# A nanobody against an ApeI dehydratase-like domain

A histidine sits directly after an arginine on one strand of the target, an ApeI dehydratase-like domain-containing protein from Enterobacterales. The site around it is made mostly of strands, which mix leucines and an isoleucine with charged side chains, and it takes in a short glycine-alanine loop. Every structure and binding effect described here is computed, not measured.

Target sequence: MLPTELARHQVDNRAELLLRVDPDLFWFRGHFPDQPLLPGVAQLDWVMHYGILLLAPNHHFAAVENIKFQQPILPGSTLCLRISWLAEKRQLTFSYARIAGASETVASSGKIGLC

Starting nanobody (VHH) sequence: QVQLQESGGGLVQPGSSLRLSCAASGFTFDKYPMHWVRQAPGKGPEWVSIIYGSDGKTNYATSVKGRFSISRDNPSKTLYLQMNSLRPEDSAVYYCARLRPGESFFSIISLEGAYRGQGTQVTVSS

In silico complex, binder last:
């Protein structure tokens, strides 16, 4: 289940997406009842979806490396997802930043190996 | 020099329509995606819509989708925002914006580091 894509910008081997994390995404069910948070698996799923679609077509998930979850992503958040593709290593690099008015805070980052 | 100038704002009643314009100069207008961003008093900026250059594809924030329509006239270098079924929560200063080379979408959304105009005030009130 994907977020709402508000905008995308792609140059060379990089893509940037403006996303709205809809509060009714099934990803929030049971995770967690007192404080809904976007699971790491959803964040990786979205990186693979956009990264393969836009940058690395005909590739598949192989591994994750150096994943950091620094700030929670809450329902209704606006995110800037940044993805870079390094074809020589068959690797996507990503970061999610939460956008709040005039401030931007990195929420998570990492690397995904493709095959 | 990139210059953008918004116009067409005003005071209207709920349910009304209004069309904003943005006059652009100093760049090859049809090559650049153009954005609308709005900011209500005391609140952070809110991205509203994008229209892409030559292919004319559009996207909208969920809060305005189905009510607002972005368009452009490339020969006259003018961007438009048609706003229908206006609500009090649409009240804001509306800015048109273009990404600067090397900047991210954050520069658009934050209204910092992007090219933008002075804004035009829209007030929806009974």
């Amino acid at each position: 289940m994907l977020p709402t894509e508000l905008a995308r910008h792609q140059v060379d081997n990089r893509a940037e997406l403006l996303l709205r994390v809809d509060p009714d995404l099934f990803w929030f069910r049971g995770h967690f009842p007192d404080q809904p948070l976007l699971p790491g698996v959803a964040q990786l799923d979205w990186v693979m979806h956009y990264g393969i679609l836009l940058l690395a077509p005909n590739h598949h998930f192989a591994a994750v490396e150096n994943i950091k979850f620094q700030q929670p992503i809450l329902p209704g958040s606006t995110l800037c997802l940044r993805i870079s593709w390094l074809a020589e290593k068959r690797q996507l690099t990503f970061s999610y930043a939460r956008i709040a008015g005039a401030s931007e805070t990195v929420a998570s980052s990492g690397k995904i190996g493709l095959c | 020099q990139v210059q953008l100038q918004e116009s067409g704002g005003g005071l209207v009643q709920p349910g009304s329509s209004l069309r904003l314009s943005c006059a652009a100069s100093g760049f090859t207008f049809d090559k650049y995606p153009m954005h609308w961003v709005r900011q209500a008093p005391g609140k952070g900026p809110e991205w509203v819509s994008i229209i892409y250059g030559s292919d004319g594809k559009t996207n909208y924030a969920t809060s305005v989708k189905g009510r607002f329509s972005i368009s452009r006239d490339n020969p006259s270098k003018t961007l438009y925002l048609q706003m229908n079924s206006l609500r009090p929560e649409d009240s804001a200063v509306y800015y048109c914006a273009r990404l600067r080379p090397g900047e991210s979408f954050f520069s658009i959304i934050s209204l910092e580091g992007a090219y933008r105009g002075q804004g035009t005030q829209v007030t929806v009130s009974s």

Residues are numbered sequentially along each chain, not by an antibody scheme. Each variant is made from the best design so far, called the template, and is compared with it. Mutations are always in the binder, and target residues are identified as such.

## The CDR3 loop

F106I lowers predicted affinity sharply. In the template, F106 lies against target I99, A102, S103 and E104, in and around the short loop. With isoleucine there, the binder cannot be placed on the target with confidence. Both side chains are hydrophobic, so shape is the likely difficulty: isoleucine branches close to the backbone and may not follow the surface that the ring covers.

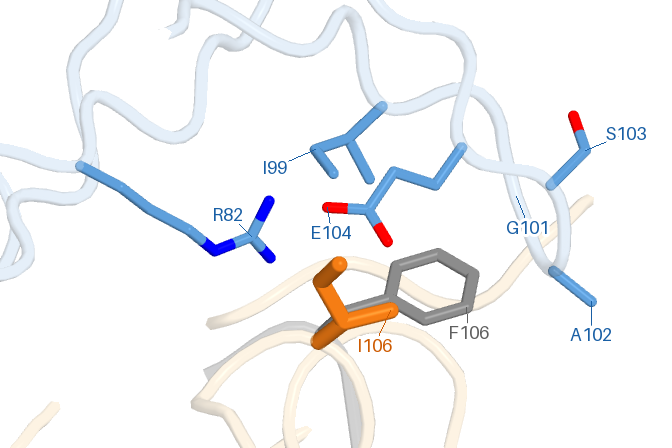
F106I is laid onto the template's pose, with the old side chain in gray, the new one in orange, and target R82, I99 and G101 to E104 in blue. Each close-up shows one of several predicted models, with close polar atoms joined by dashes; some don't hold up in repeat predictions, and the text doesn't count them.

The I109P variant ranks far lower than the template. I109 makes a hydrophobic contact with target L18, whereas the proline variant has no reliable docked position. Proline has less reach and restricts the backbone, so it may both give up the contact and bend CDR3 out of shape.

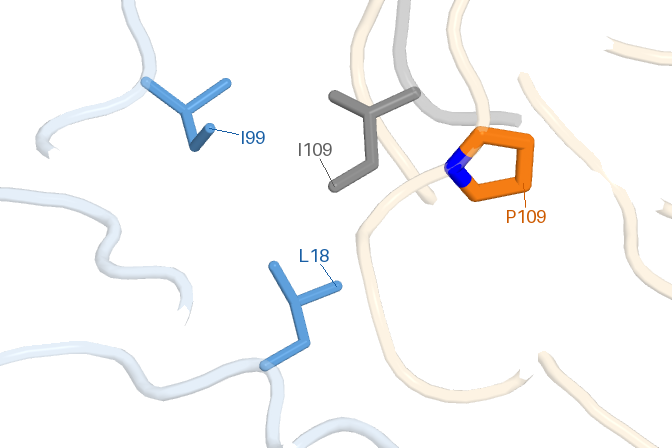
I109P is overlaid on the template's pose beside target L18 and I99.

With S104R, predicted affinity decreases by a wide margin. The binder's serine forms a hydrogen bond to target R82, and no dependable complex is modelled once it is replaced. An arginine here would bring a long, positively charged side chain up to another arginine, so repulsion and crowding are both plausible causes.

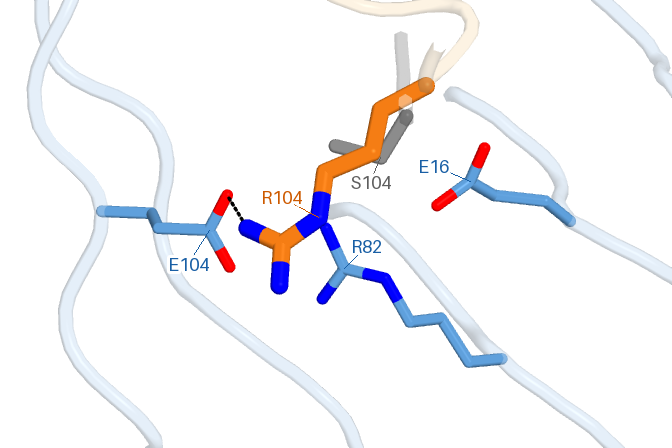
S104R is shown with target E16, R82 and E104.

F106R ranks far below the template. The ring's packing along target I99 and A102 to E104 gives way to an uncertain binding arrangement. Arginine could in principle pair with target E104, but the result suggests that this spot is better served by a nonpolar side chain that fits its surface.

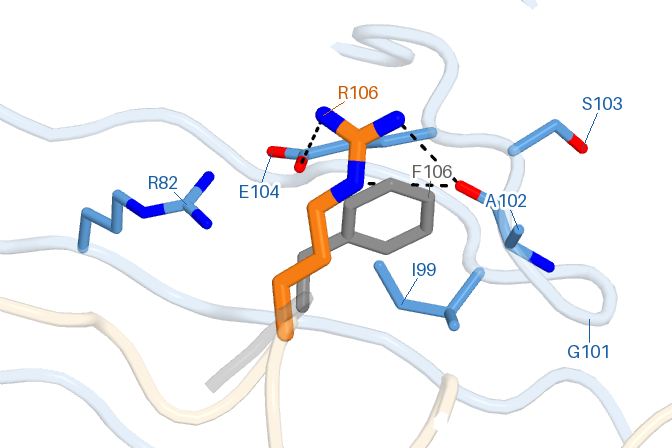
F106R appears among target R82, I99, A102, S103 and E104.

S110E brings a large decrease in predicted affinity. S110 only grazes target A102, and the glutamate variant finds no convincing position on the target. So slight a contact hardly explains the result. One possibility is that a longer, charged side chain has too little room, or too little access to water, next to the target loop.

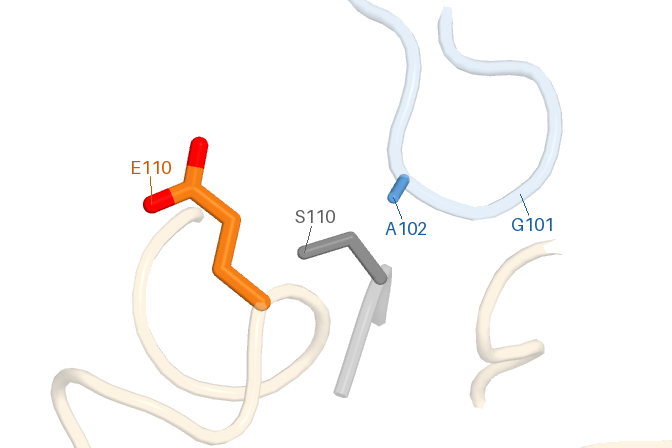
S110E is drawn next to target G101 and A102.

## Along the target strand from E5 to H9

Y52F, in CDR2, ranks much lower. The template's tyrosine makes a hydrogen bond to the backbone of target R8, while the variant's placement is uncertain. Phenylalanine keeps the ring and lacks only the hydroxyl, which points to that hydrogen bond as an important anchor on the strand.

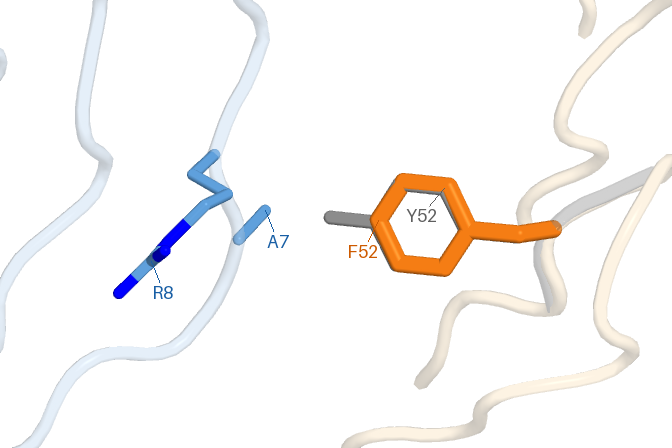
Y52F is superimposed on the template's pose near target A7 and R8.

Predicted affinity falls steeply with F105N. In the template, this CDR3 ring rests against target A7, R8, H9 and E16, and the residue's backbone forms a hydrogen bond to target E16. The asparagine variant yields no trustworthy complex. It could still offer the same backbone bond, so the probable loss is the broad aromatic surface that spans two target strands.

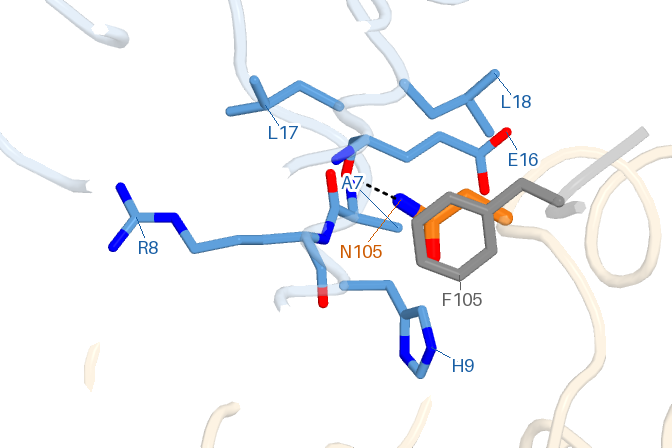
F105N is shown against target A7 to H9 and E16 to L18.

L99K, also in CDR3, puts the design far lower in the ranking. The binder's L99 leans on target H9, and with lysine the binding mode is left unresolved. Leucine can cover a histidine ring at little cost, whereas lysine would probably have to shed water from its charged tip without enough in return.

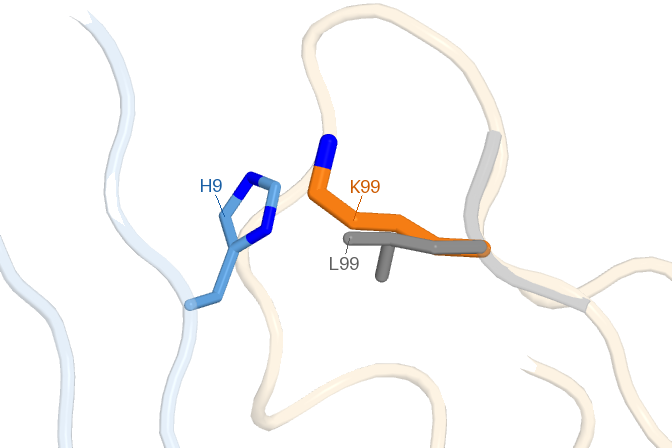
L99K is laid onto the template's pose beside target H9.

The CDR2 mutation I50R greatly decreases predicted affinity. I50 sits against the small side chain of target A7, and the arginine variant cannot be docked reliably. Contact with an alanine implies that the two proteins come close here, which may leave no space for a much longer residue.

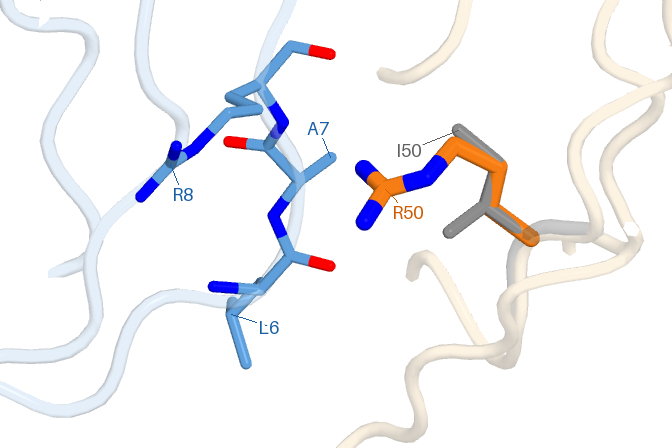
I50R is overlaid on the template's pose with target L6, A7 and R8.

For N59K, also in CDR2, the ranking is far lower. N59 only brushes target E5 and L6 in this template, yet the lysine variant has no well-defined place on the target. Those light contacts do not account for so large a change, and any attraction between lysine and target E5 seems insufficient to offset it.

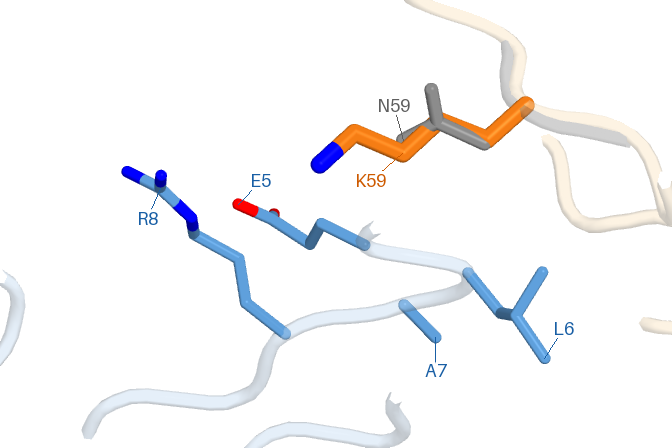
N59K is superimposed on the template's pose along target E5 to R8.

## CDR3 and neighboring CDR1

I109Y ranks lower than the template, though the decrease is smaller than with proline. In place of the isoleucine's contact with target L18, there is again no confidently modelled interface. Tyrosine is larger and carries a polar tip. Taken with I109P, this suggests that the position suits a medium-sized aliphatic side chain on an unrestricted backbone.

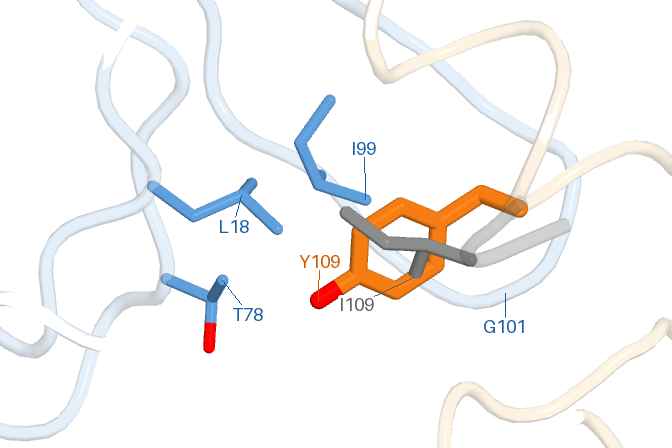
I109Y is shown with target L18, T78, I99 and G101.

L111G raises predicted affinity sharply. Neither leucine nor glycine at this CDR3 position keeps a steady contact with the target, and the changes appear elsewhere: F105 gains packing against target L18, while I50 loses its contact with target A7. The effect is therefore probably indirect. Removing a bulky side chain and freeing the backbone may let CDR3 settle more favorably, although the contacts alone cannot establish this. L111G is carried forward in the template.

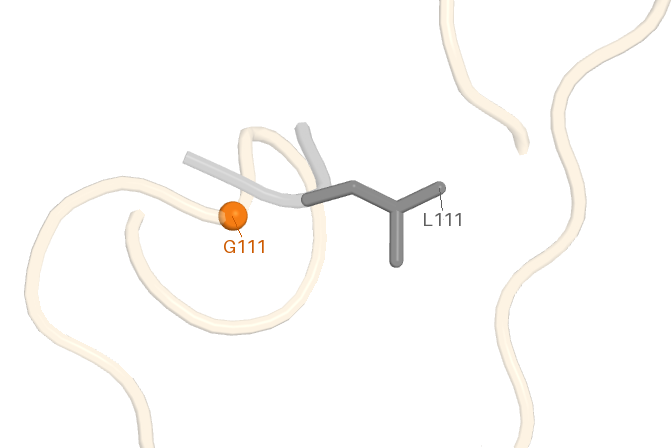
L111G is seen in close-up, with no target residue near enough to be drawn.

Adding P33D in CDR1 gives a design that ranks higher. The proline has no lasting contact with the target, while the aspartate lightly touches target R8 and H9, and I50 regains its packing against target A7. A negative charge plausibly complements the arginine and histidine, although no salt bridge is modelled. Relief of proline's backbone constraint could also contribute. The template now carries P33D/L111G.

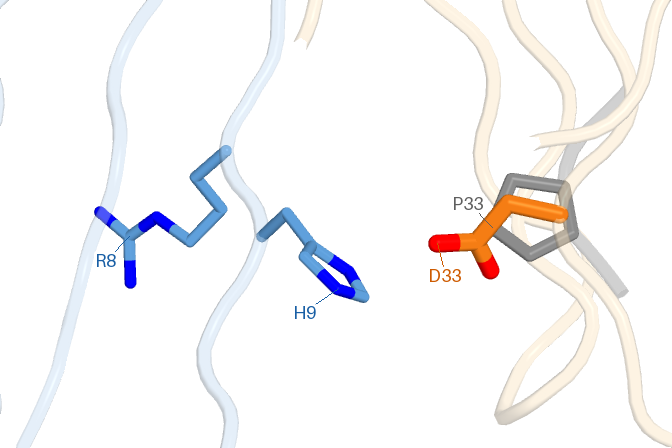
P33D is drawn beside target R8 and H9.

F106L leaves predicted affinity about the same. Leucine keeps the ring's contacts with target S103 and E104 but not those with target I99 and A102. Nearby, S110 now packs against target A102, and I109 loses a contact with target I99 that it makes in the current template.

An aromatic ring thus appears dispensable in this setting. Leucine is uncharged and branches farther from the backbone than isoleucine, which may explain why it fares differently from F106R and F106I. Those mutations were made in the starting design, however, so the present template may also simply be more tolerant. The template keeps F106.

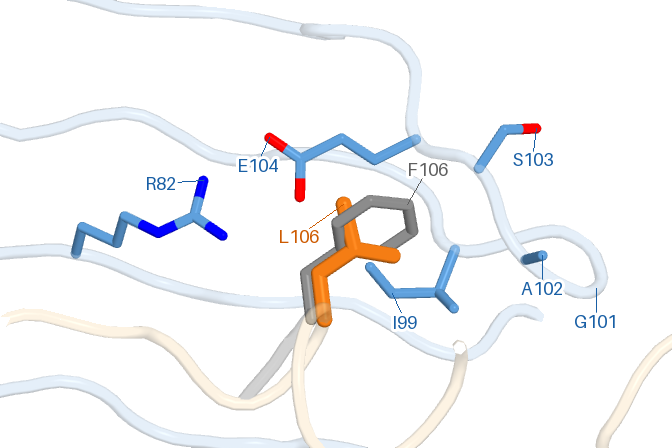
F106L appears with target R82, I99 and G101 to E104.

## The CDR2 side of the interface

With I50Y, predicted affinity decreases greatly. The isoleucine's fit against target A7 is replaced by a complex too uncertain to interpret. Tyrosine and arginine differ in chemistry but both are larger than isoleucine, so crowding is the simplest explanation for the pair. Loss of the alanine contact alone is a less likely cause, since the L111G variant ranks far higher than the start without it.

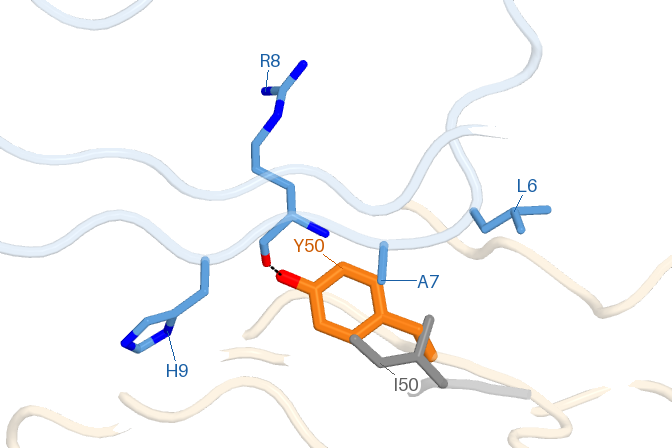
I50Y is shown alongside target L6, A7, R8 and H9.

N59R ranks far lower than the template. In this template, N59 forms hydrogen bonds to the backbone of target E5 and L6 and also packs against target L6. Arginine retains the packing and the backbone bond to target E5, and it adds a salt bridge to that glutamate. However, it gives up the backbone bond to target L6 and brings its positive charge close to target R8. The binder's framework residue T62 also loses its hydrogen bond to target R20.

A new salt bridge does not guarantee a higher predicted affinity. Together with N59K, this variant suggests that a short, neutral amide matches the strand's backbone better than a long, positive side chain does. N59 stays in the template.

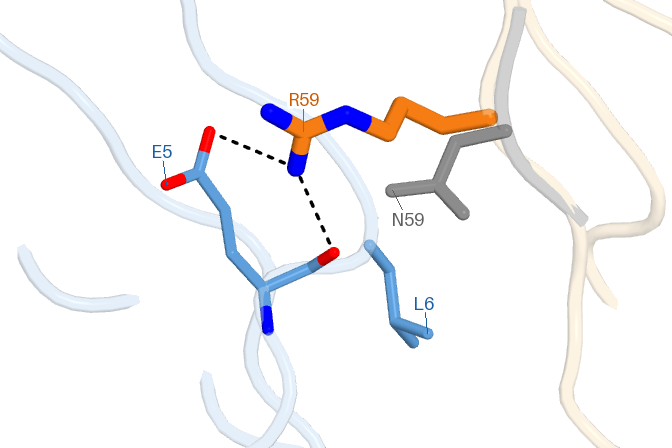
N59R is drawn with target E5 and L6.

## The whole interface

The highest-ranked design is P33D/L111G, which has a far higher predicted affinity than the start and a confidently modelled interface.

Its sequence is: QVQLQESGGGLVQPGSSLRLSCAASGFTFDKYDMHWVRQAPGKGPEWVSIIYGSDGKTNYATSVKGRFSISRDNPSKTLYLQMNSLRPEDSAVYYCARLRPGESFFSIISGEGAYRGQGTQVTVSS

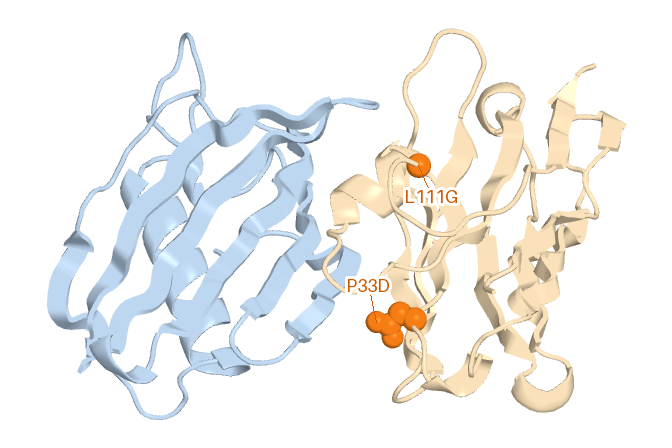
The whole complex shows the target in pale blue and the binder in pale orange, with the mutated positions P33D and L111G as orange spheres.

The predictions favor a binder that lays nonpolar CDR3 side chains across the target's strands and short loop. The broadest contact comes from an aromatic ring at 105, which covers target A7 to H9 and E16 to L18. Leucine at binder position 99 suits target H9, and isoleucine at 109 suits target L18 and I99. At 106, phenylalanine and leucine serve about equally in the P33D/L111G background. The framework extends this surface, with P45 against target G101 and A102 and W47 against target L6 and L18, though neither position is varied here.

Around that packing, the predictions favor neutral hydrogen-bonding groups: the Y52 hydroxyl for the backbone of target R8, N59 for the backbone of target E5 and L6, and the small S104 for target R82. T62, also unvaried, bonds to target R20. A compact hydrophobic residue is preferred at 50 and serine over glutamate at 110. Positions with little or no direct contact matter too, with glycine favored at 111 and aspartate at 33.

The changes to avoid, by these predictions, are positive side chains at binder positions 50, 59, 99, 104 and 106, added bulk at 50, 109 or 110, proline at 109, isoleucine at 106, and removal of either the hydroxyl at 52 or the ring at 105.